# A nanobody against a thioredoxin-family protein, one mutation at a time

The target is a thiol-disulfide isomerase/thioredoxin from Actinomycetes, possibly a single domain of it.

Target sequence: MTPRLQLMTREGCHLCEEAAATLAQLAAEAGLEPPESIDVDADPETQAEFGDRVPVVLLDGREHSYFAVDVPRLRRDLG

Starting nanobody (VHH): QVQLQESGGGLVQPGGSLRLSCAASGSISSFDVMGWYRQAPGKQRELVAAISSSGYTGYADSVKGRFTISRDNAKNTVYLQMNSLKPEDTAVYYCTADRIGVNIRYWGQGTQVTVSS

Modelled complex:
Amino acid sequence: MTPRLQLMTREGCHLCEEAAATLAQLAAEAGLEPPESIDVDADPETQAEFGDRVPVVLLDGREHSYFAVDVPRLRRDLG
Amino acid sequence: QVQLQESGGGLVQPGGSLRLSCAASGSISSFDVMGWYRQAPGKQRELVAAISSSGYTGYADSVKGRFTISRDNAKNTVYLQMNSLKPEDTAVYYCTADRIGVNIRYWGQGTQVTVSS
Repeated sequence: MTPRLQLMTREGCHLCEEAAATLAQLAAEAGLEPPESIDVDADPETQAEFGDRVPVVLLDGREHSYFAVDVPRLRRDLG
Repeated sequence: QVQLQESGGGLVQPGGSLRLSCAASGSISSFDVMGWYRQAPGKQRELVAAISSSGYTGYADSVKGRFTISRDNAKNTVYLQMNSLKPEDTAVYYCTADRIGVNIRYWGQGTQVTVSS
């Protein structure tokens, strides 16, 4: 089962660590599975698609925000 | 099609300030995220600041505390206030606007910022 929330990340990315913590908290608040972290550099197509703006938040497989978690909008969309 | 036009670049001494503007030919409220990238000679283009339609912001560690991104929907403009400028901030700065749901991104032409004594 794929979690509703996914985070496109890169090793050594401080913003990615901050986003992951925020996203995990929102997932727990909403009663969802923990977010899946995906390393963009493990796959050339994923790097090409997302690598210039990590961290990238996906909700249900669709890009929701990048560089930061859009907390107010994500809470509304999870409700 | 939306056009983005940057302005406000120039030559400034270390420690100085500049305010970049990015004027859009259409309403900026229709974009999910707007942001600023920069590219120095011989380096990869990097995202330095982004602002969502809800006003949520993100900054690269290298500029956090010195740069502030903001938006004015009435003027269809996004700003980057750059304070405490360092020689390392020298780059061409590009404005972007994204409609994430349809994978559309617009780029400006760029404005040169040079920080030098």

Every structure and every outcome described here is computed by a prediction model; none has been measured in the laboratory.

## A50T

Position 50, counting straight along the nanobody chain, lies in CDR2, where A50 packs on the target's F67. What happens when a slightly larger, polar side chain takes its place, through A50T?

The mutation is computed to be strongly favorable, and T50 is carried forward. T50 packs on both Y66 and F67 of the target. Elsewhere, the binder's D32 now packs on R73 and its I100 on H64. The likely reason is size: threonine fills space that alanine leaves empty.

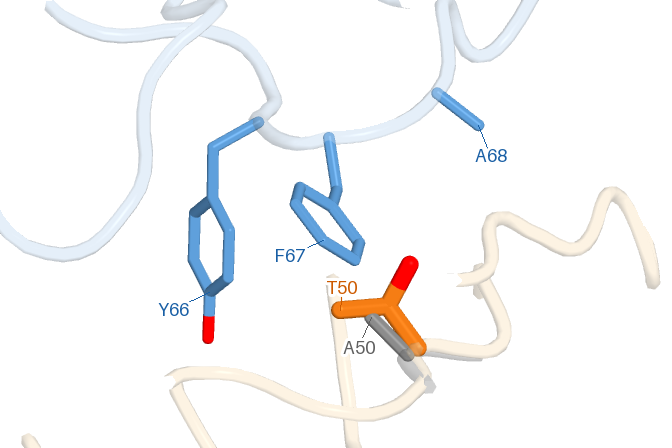
A50T in close-up, with the old side chain in gray, the new one in orange and target residues Y66, F67 and A68 in blue. Dashes in these pictures mark polar contacts in a single prediction; only those that persist from model to model count as bonds in the text.

## T96F

T96 is in CDR3 and only grazes the target's Y66. Does T96F, which puts an aromatic ring beside that tyrosine, help?

Predicted affinity falls, so the current lead keeps T96. F96 does pack on Y66, but T50 loses its packing on that same residue and I100 loses its contact with S65. Perhaps the bulky ring claims a surface that its neighbors were already using.

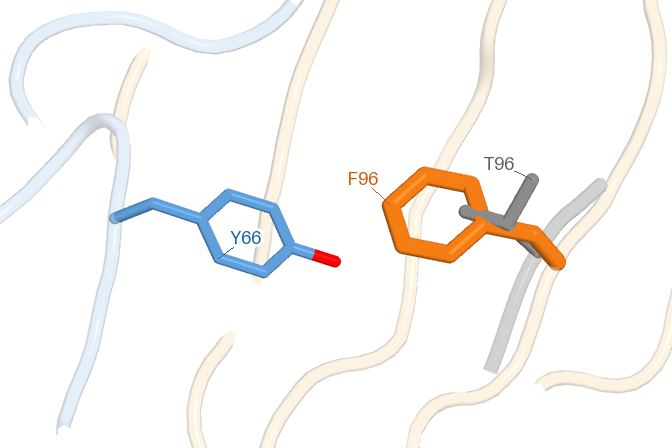
T96F in close-up, with target residue Y66.

## Y59D

Y59, at the end of CDR2, sits at the rim of the interface, with only slight contact to the target's L15 and F67. What does Y59D do, trading a large aromatic ring for a small negative charge?

By the model, this candidate is more likely to bind than the current lead, and D59 is carried forward. Yet D59 touches the same two residues just as lightly as Y59 did. The contacts do not explain the gain.

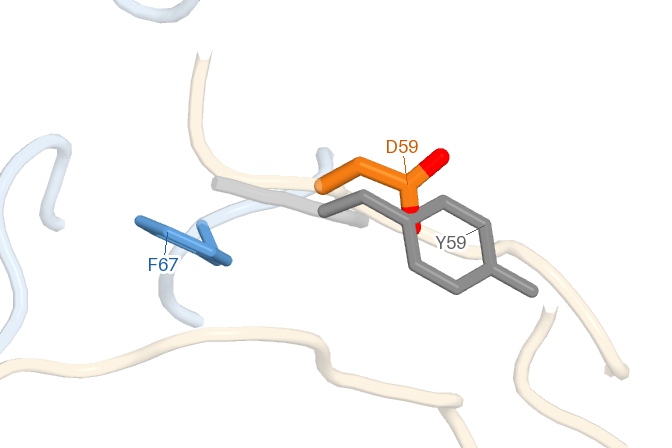
Y59D in close-up, with target residue F67.

## T50I

T50 packs on the target's Y66 and F67. Isoleucine is also branched, but larger and wholly hydrophobic. How does T50I fare?

Predicted affinity drops sharply, and T50 stays. The nanobody is placed differently on the target, and I50 packs on A68 instead of the two aromatic residues. One plausible reading is that isoleucine is too large for a space that threonine fills.

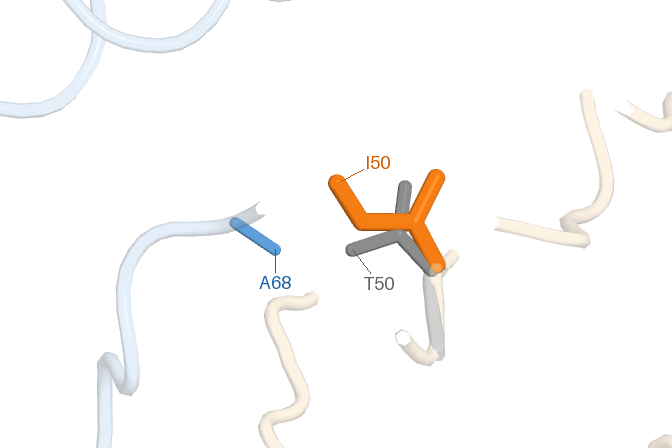
T50I in close-up, with the old binder laid onto the new pose and target residue A68 shown.

## S54R

In CDR2 of the current lead, S54 hydrogen-bonds to the target's D70 and packs on P72. Could the long, positively charged side chain of S54R serve as well next to that aspartate?

It is computed to be highly unfavorable, and the lead is unchanged. The model no longer places the nanobody with any confidence, so there are no new contacts to interpret. Opposite charge alone might have suited D70; the likelier problem is arginine's bulk where a small serine fits.

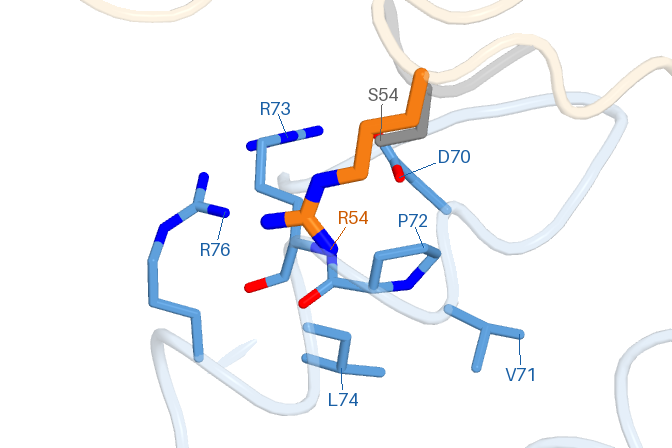
S54R in close-up, with the variant laid onto the earlier design's pose, near target residues D70, V71, P72, R73, L74 and R76.

## T57W

T57, also in CDR2, makes only marginal contact with the target's A68. Is there room for the largest natural side chain, as T57W requires?

This candidate is much less likely to bind, by the model, and T57 remains. No trustworthy placement emerges for the tryptophan version. Its size is the probable cause, since the side chain it replaces is small and already close to the target.

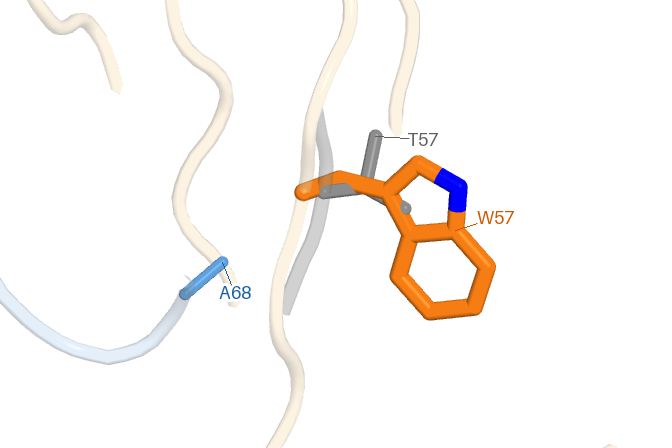
T57W in close-up, with the variant laid onto the earlier design's pose and target residue A68 shown.

## I100F

I100 is a CDR3 residue that packs on the target's E63, H64, S65 and Y66. What changes if I100F swaps this aliphatic side chain for an aromatic one?

Predicted affinity is essentially unchanged, and the lead keeps I100. F100 packs on the same four residues, while the binder's S52 and S53 each gain a hydrogen bond to D70. Those extra bonds bring no predicted benefit overall. It seems that either large hydrophobic side chain can cover this patch.

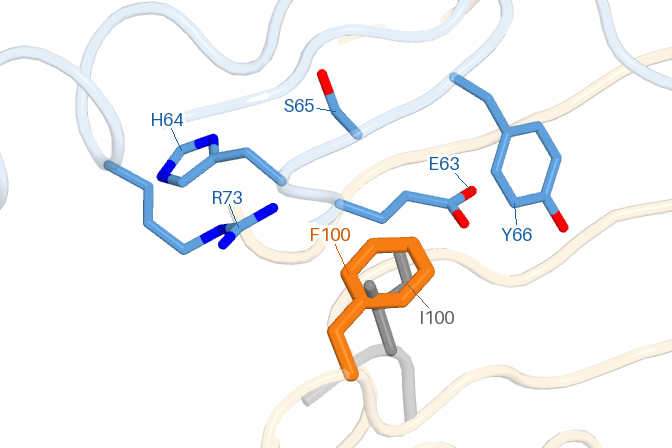
I100F in close-up, with target residues E63, H64, S65, Y66 and R73.

## V33M

V33, in CDR1, packs on the target's Y66. Would the longer, more flexible side chain of V33M hold that tyrosine equally well?

Predicted affinity is far lower, so V33 stays. M33 still packs on Y66, but the salt bridge between the binder's R105 and the target's D52 disappears. The extra length of methionine may disturb the surrounding fit, though the contacts do not show how.

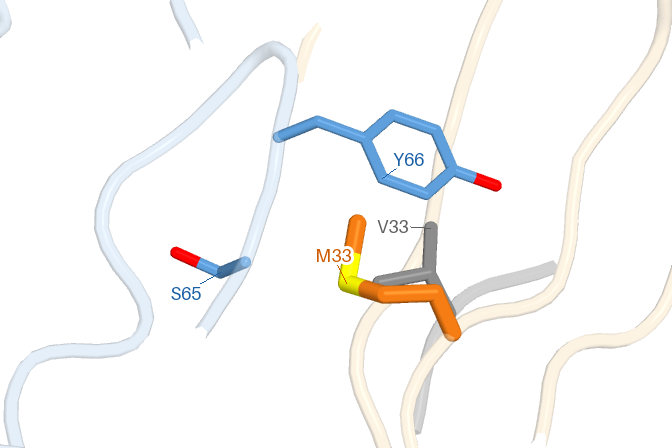
V33M in close-up, with target residues S65 and Y66.

## D32N

D32, in CDR1, packs on the target's R73. D32N keeps nearly the same size and shape but removes the negative charge. How much does that charge matter?

A great deal, it appears: the mutation is computed to be strongly unfavorable, and D32 is retained. The model finds no placement it trusts for the new version. Since size barely changes, the lost attraction between aspartate and the positively charged arginine is the natural suspect.

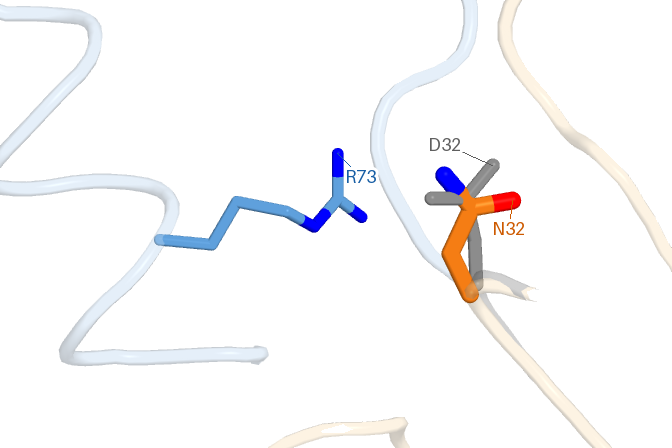
D32N in close-up, with the variant laid onto the earlier design's pose and target residue R73 shown.

## R105T

R105, in CDR3, forms a salt bridge with the target's D52 and a hydrogen bond to Y66, although it also lies near R53, which carries the same charge. Does R105T, by easing that repulsion, come out ahead?

Predicted affinity decreases greatly, and R105 stays in the lead. The predicted complex loses its definition, leaving no reliable contacts for T105. Threonine is uncharged and cannot form a salt bridge with D52, a loss that probably outweighs any relief from R53.

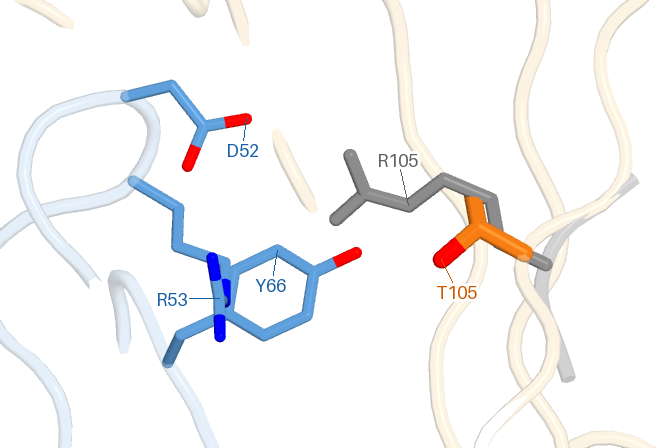
R105T in close-up, with the variant laid onto the earlier design's pose, near target residues D52, R53 and Y66.

## G58L

G58, in CDR2, has no side chain and comes only just within reach of the target's F67 and A68. Can G58L add useful hydrophobic contact there?

By the model, the leucine version is far less likely to bind, and G58 is kept. No dependable pose results. The probable reason is crowding: leucine adds bulk at a point where the backbone already runs close to the target.

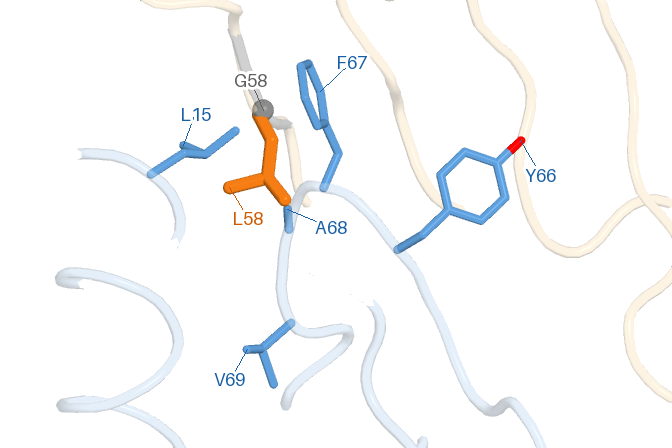
G58L in close-up, with the variant laid onto the earlier design's pose, near target residues L15, Y66, F67, A68 and V69.

## D32W

D32 packs on the target's R73. A tryptophan could in principle stack against an arginine, so can D32W replace charge with a broad aromatic surface?

The mutation is computed to be very unfavorable, and the lead still carries D32. Again the model cannot settle on a placement. Tryptophan both removes the negative charge and adds much bulk, so this candidate alone cannot say which matters more, but it agrees with D32N that the charge is valuable.

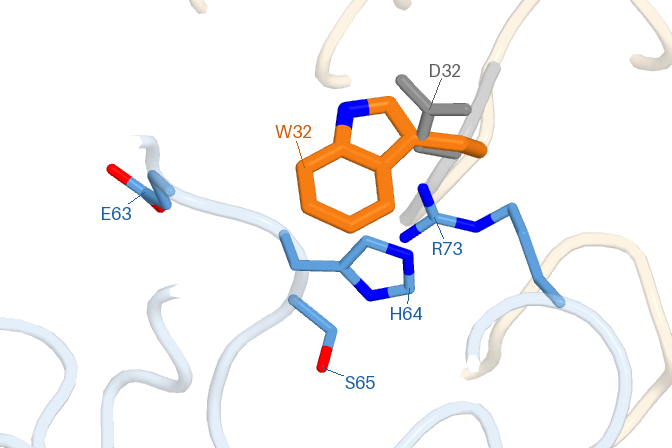
D32W in close-up, with the variant laid onto the earlier design's pose, near target residues E63, H64, S65 and R73.

## T50D

T50 packs on the target's Y66 and F67. T50D is close to threonine in size but negatively charged. Is polarity at this position enough?

Predicted affinity falls steeply, and T50 stays. The interface is no longer predicted with confidence. A full charge is likely costly beside the hydrophobic ring of F67, where threonine's milder polarity is tolerated.

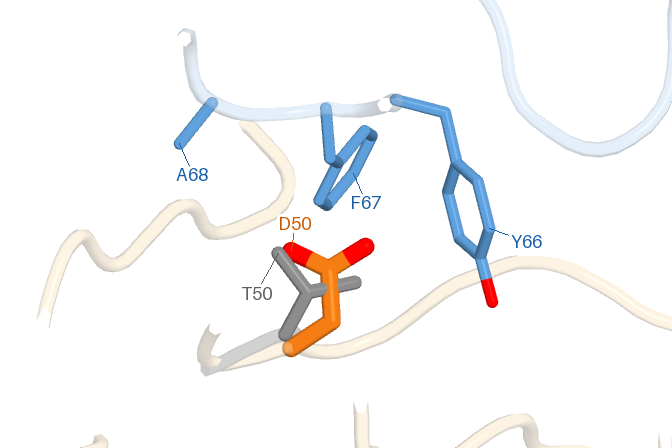
T50D in close-up, with the variant laid onto the earlier design's pose, near target residues Y66, F67 and A68.

## D32Y

Once more at D32, which packs on the target's R73: tyrosine is aromatic but can also hydrogen-bond. Does D32Y make up for the missing charge?

Predicted affinity is much lower, and D32 is kept. The nanobody moves to another placement, where Y32 packs on the target's A20 and S37 and hydrogen-bonds to the backbone of P35 and S37. These contacts are real features of the model, but they belong to a different and less favored arrangement. Loss of the charge that suits R73 is again a fair inference.

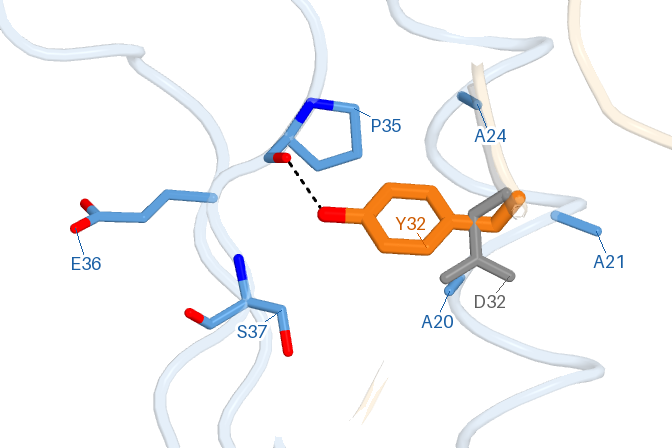
D32Y in close-up, with the old binder laid onto the new pose, near target residues A20, A21, A24, P35, E36 and S37.

## Y56I

Y56, in CDR2, packs on the target's V71 and P72. What if Y56I puts a smaller, purely aliphatic side chain against them?

Predicted affinity rises, and I56 joins the lead. I56 packs on P72 but no longer on V71, while the binder's S52 gains a hydrogen bond to D70. Perhaps the more compact side chain lets this part of CDR2 sit better against the target.

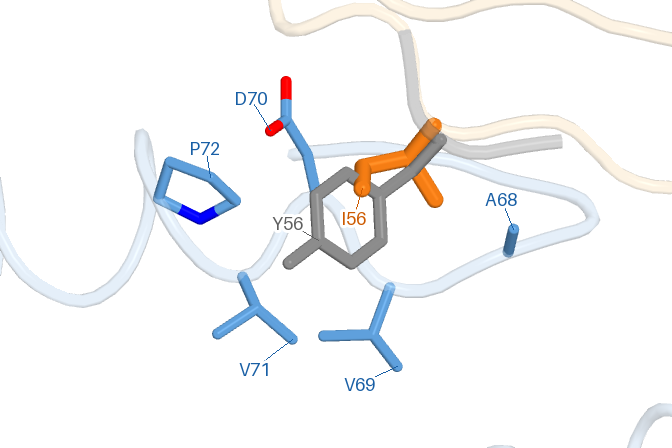
Y56I in close-up, with target residues A68, V69, D70, V71 and P72.

## T50I, with I56 in place

The current lead now has I56 nearby, while T50 still packs on the target's Y66 and F67. Does T50I behave differently in this new setting?

It does not: the mutation is computed to be highly unfavorable here too, and T50 remains. The pose shifts, with I50 packing on L15 and F67 and losing Y66. Isoleucine's greater size remains a reasonable explanation.

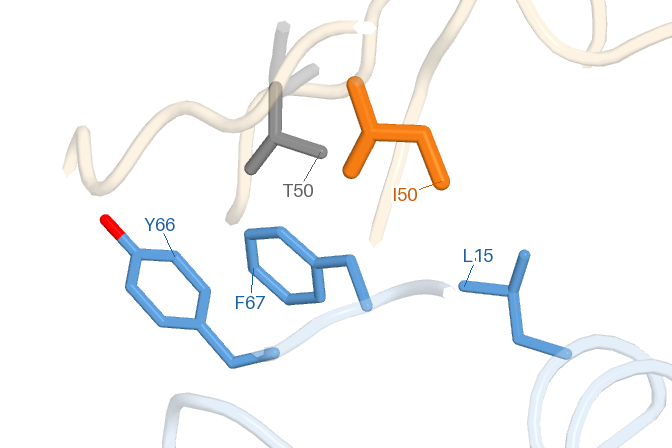
T50I in close-up on the newer lead, with target residues L15, Y66 and F67.

## S53K

S53, in CDR2, lies at the edge of the target's D70 and R73, touching both lightly. Lysine could be drawn to the first and repelled by the second. Which way does S53K go?

This candidate is far less likely to bind, by the model, and S53 stays. The nanobody adopts a different placement, in which K53 has no lasting contact with the target. Repulsion from R73 or simple bulk could be responsible; the contacts do not separate them.

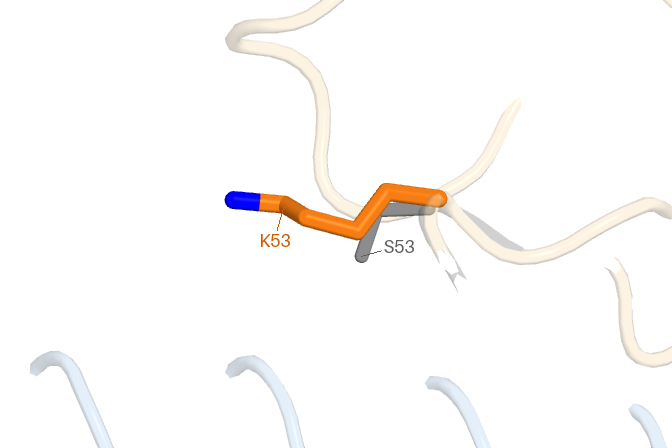
S53K in close-up, with the old binder laid onto the new pose; no target residue is close enough to be drawn.

## The final design

The overall best is the lead carrying A50T, Y59D and Y56I together. Its predicted affinity is far higher than the starting nanobody's, and its interface is predicted with confidence.

Final nanobody: QVQLQESGGGLVQPGGSLRLSCAASGSISSFDVMGWYRQAPGKQRELVATISSSGITGDADSVKGRFTISRDNAKNTVYLQMNSLKPEDTAVYYCTADRIGVNIRYWGQGTQVTVSS

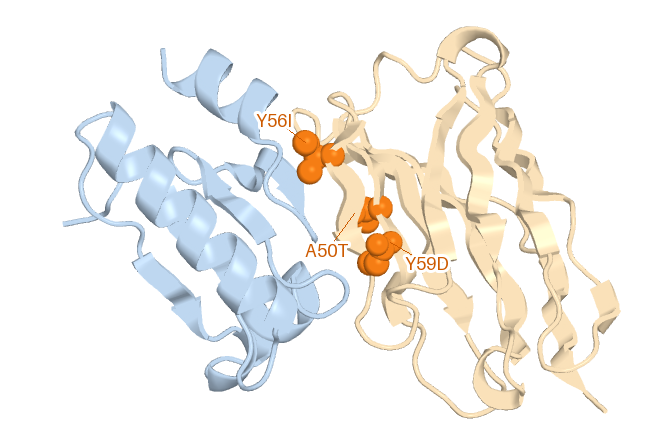
The whole final complex, with the target in pale blue, the binder in pale orange and the side chains that differ from the start as orange spheres.

## What this target wants from a binder

The predictions favor a binder that matches charges at two points. Position 105 needs a positive side chain for the target's D52, and position 32 needs a negative one for R73; every neutral replacement tried at either is strongly disfavored.

Between these points, the target's Y66 and F67 call for close-fitting side chains. Position 50 favors threonine: alanine is weaker, while isoleucine and aspartate fare badly. Valine suits position 33 better than methionine, and position 100 accepts isoleucine or phenylalanine. L47 and D98 also contact Y66, but neither was varied.

Around D70 and P72, CDR2 does best with small serines at 53 and 54 and isoleucine at 56. Avoid bulk at 57 and 58, and an aromatic ring at 96. Aspartate at 59 is predicted to help, for reasons the contacts leave open.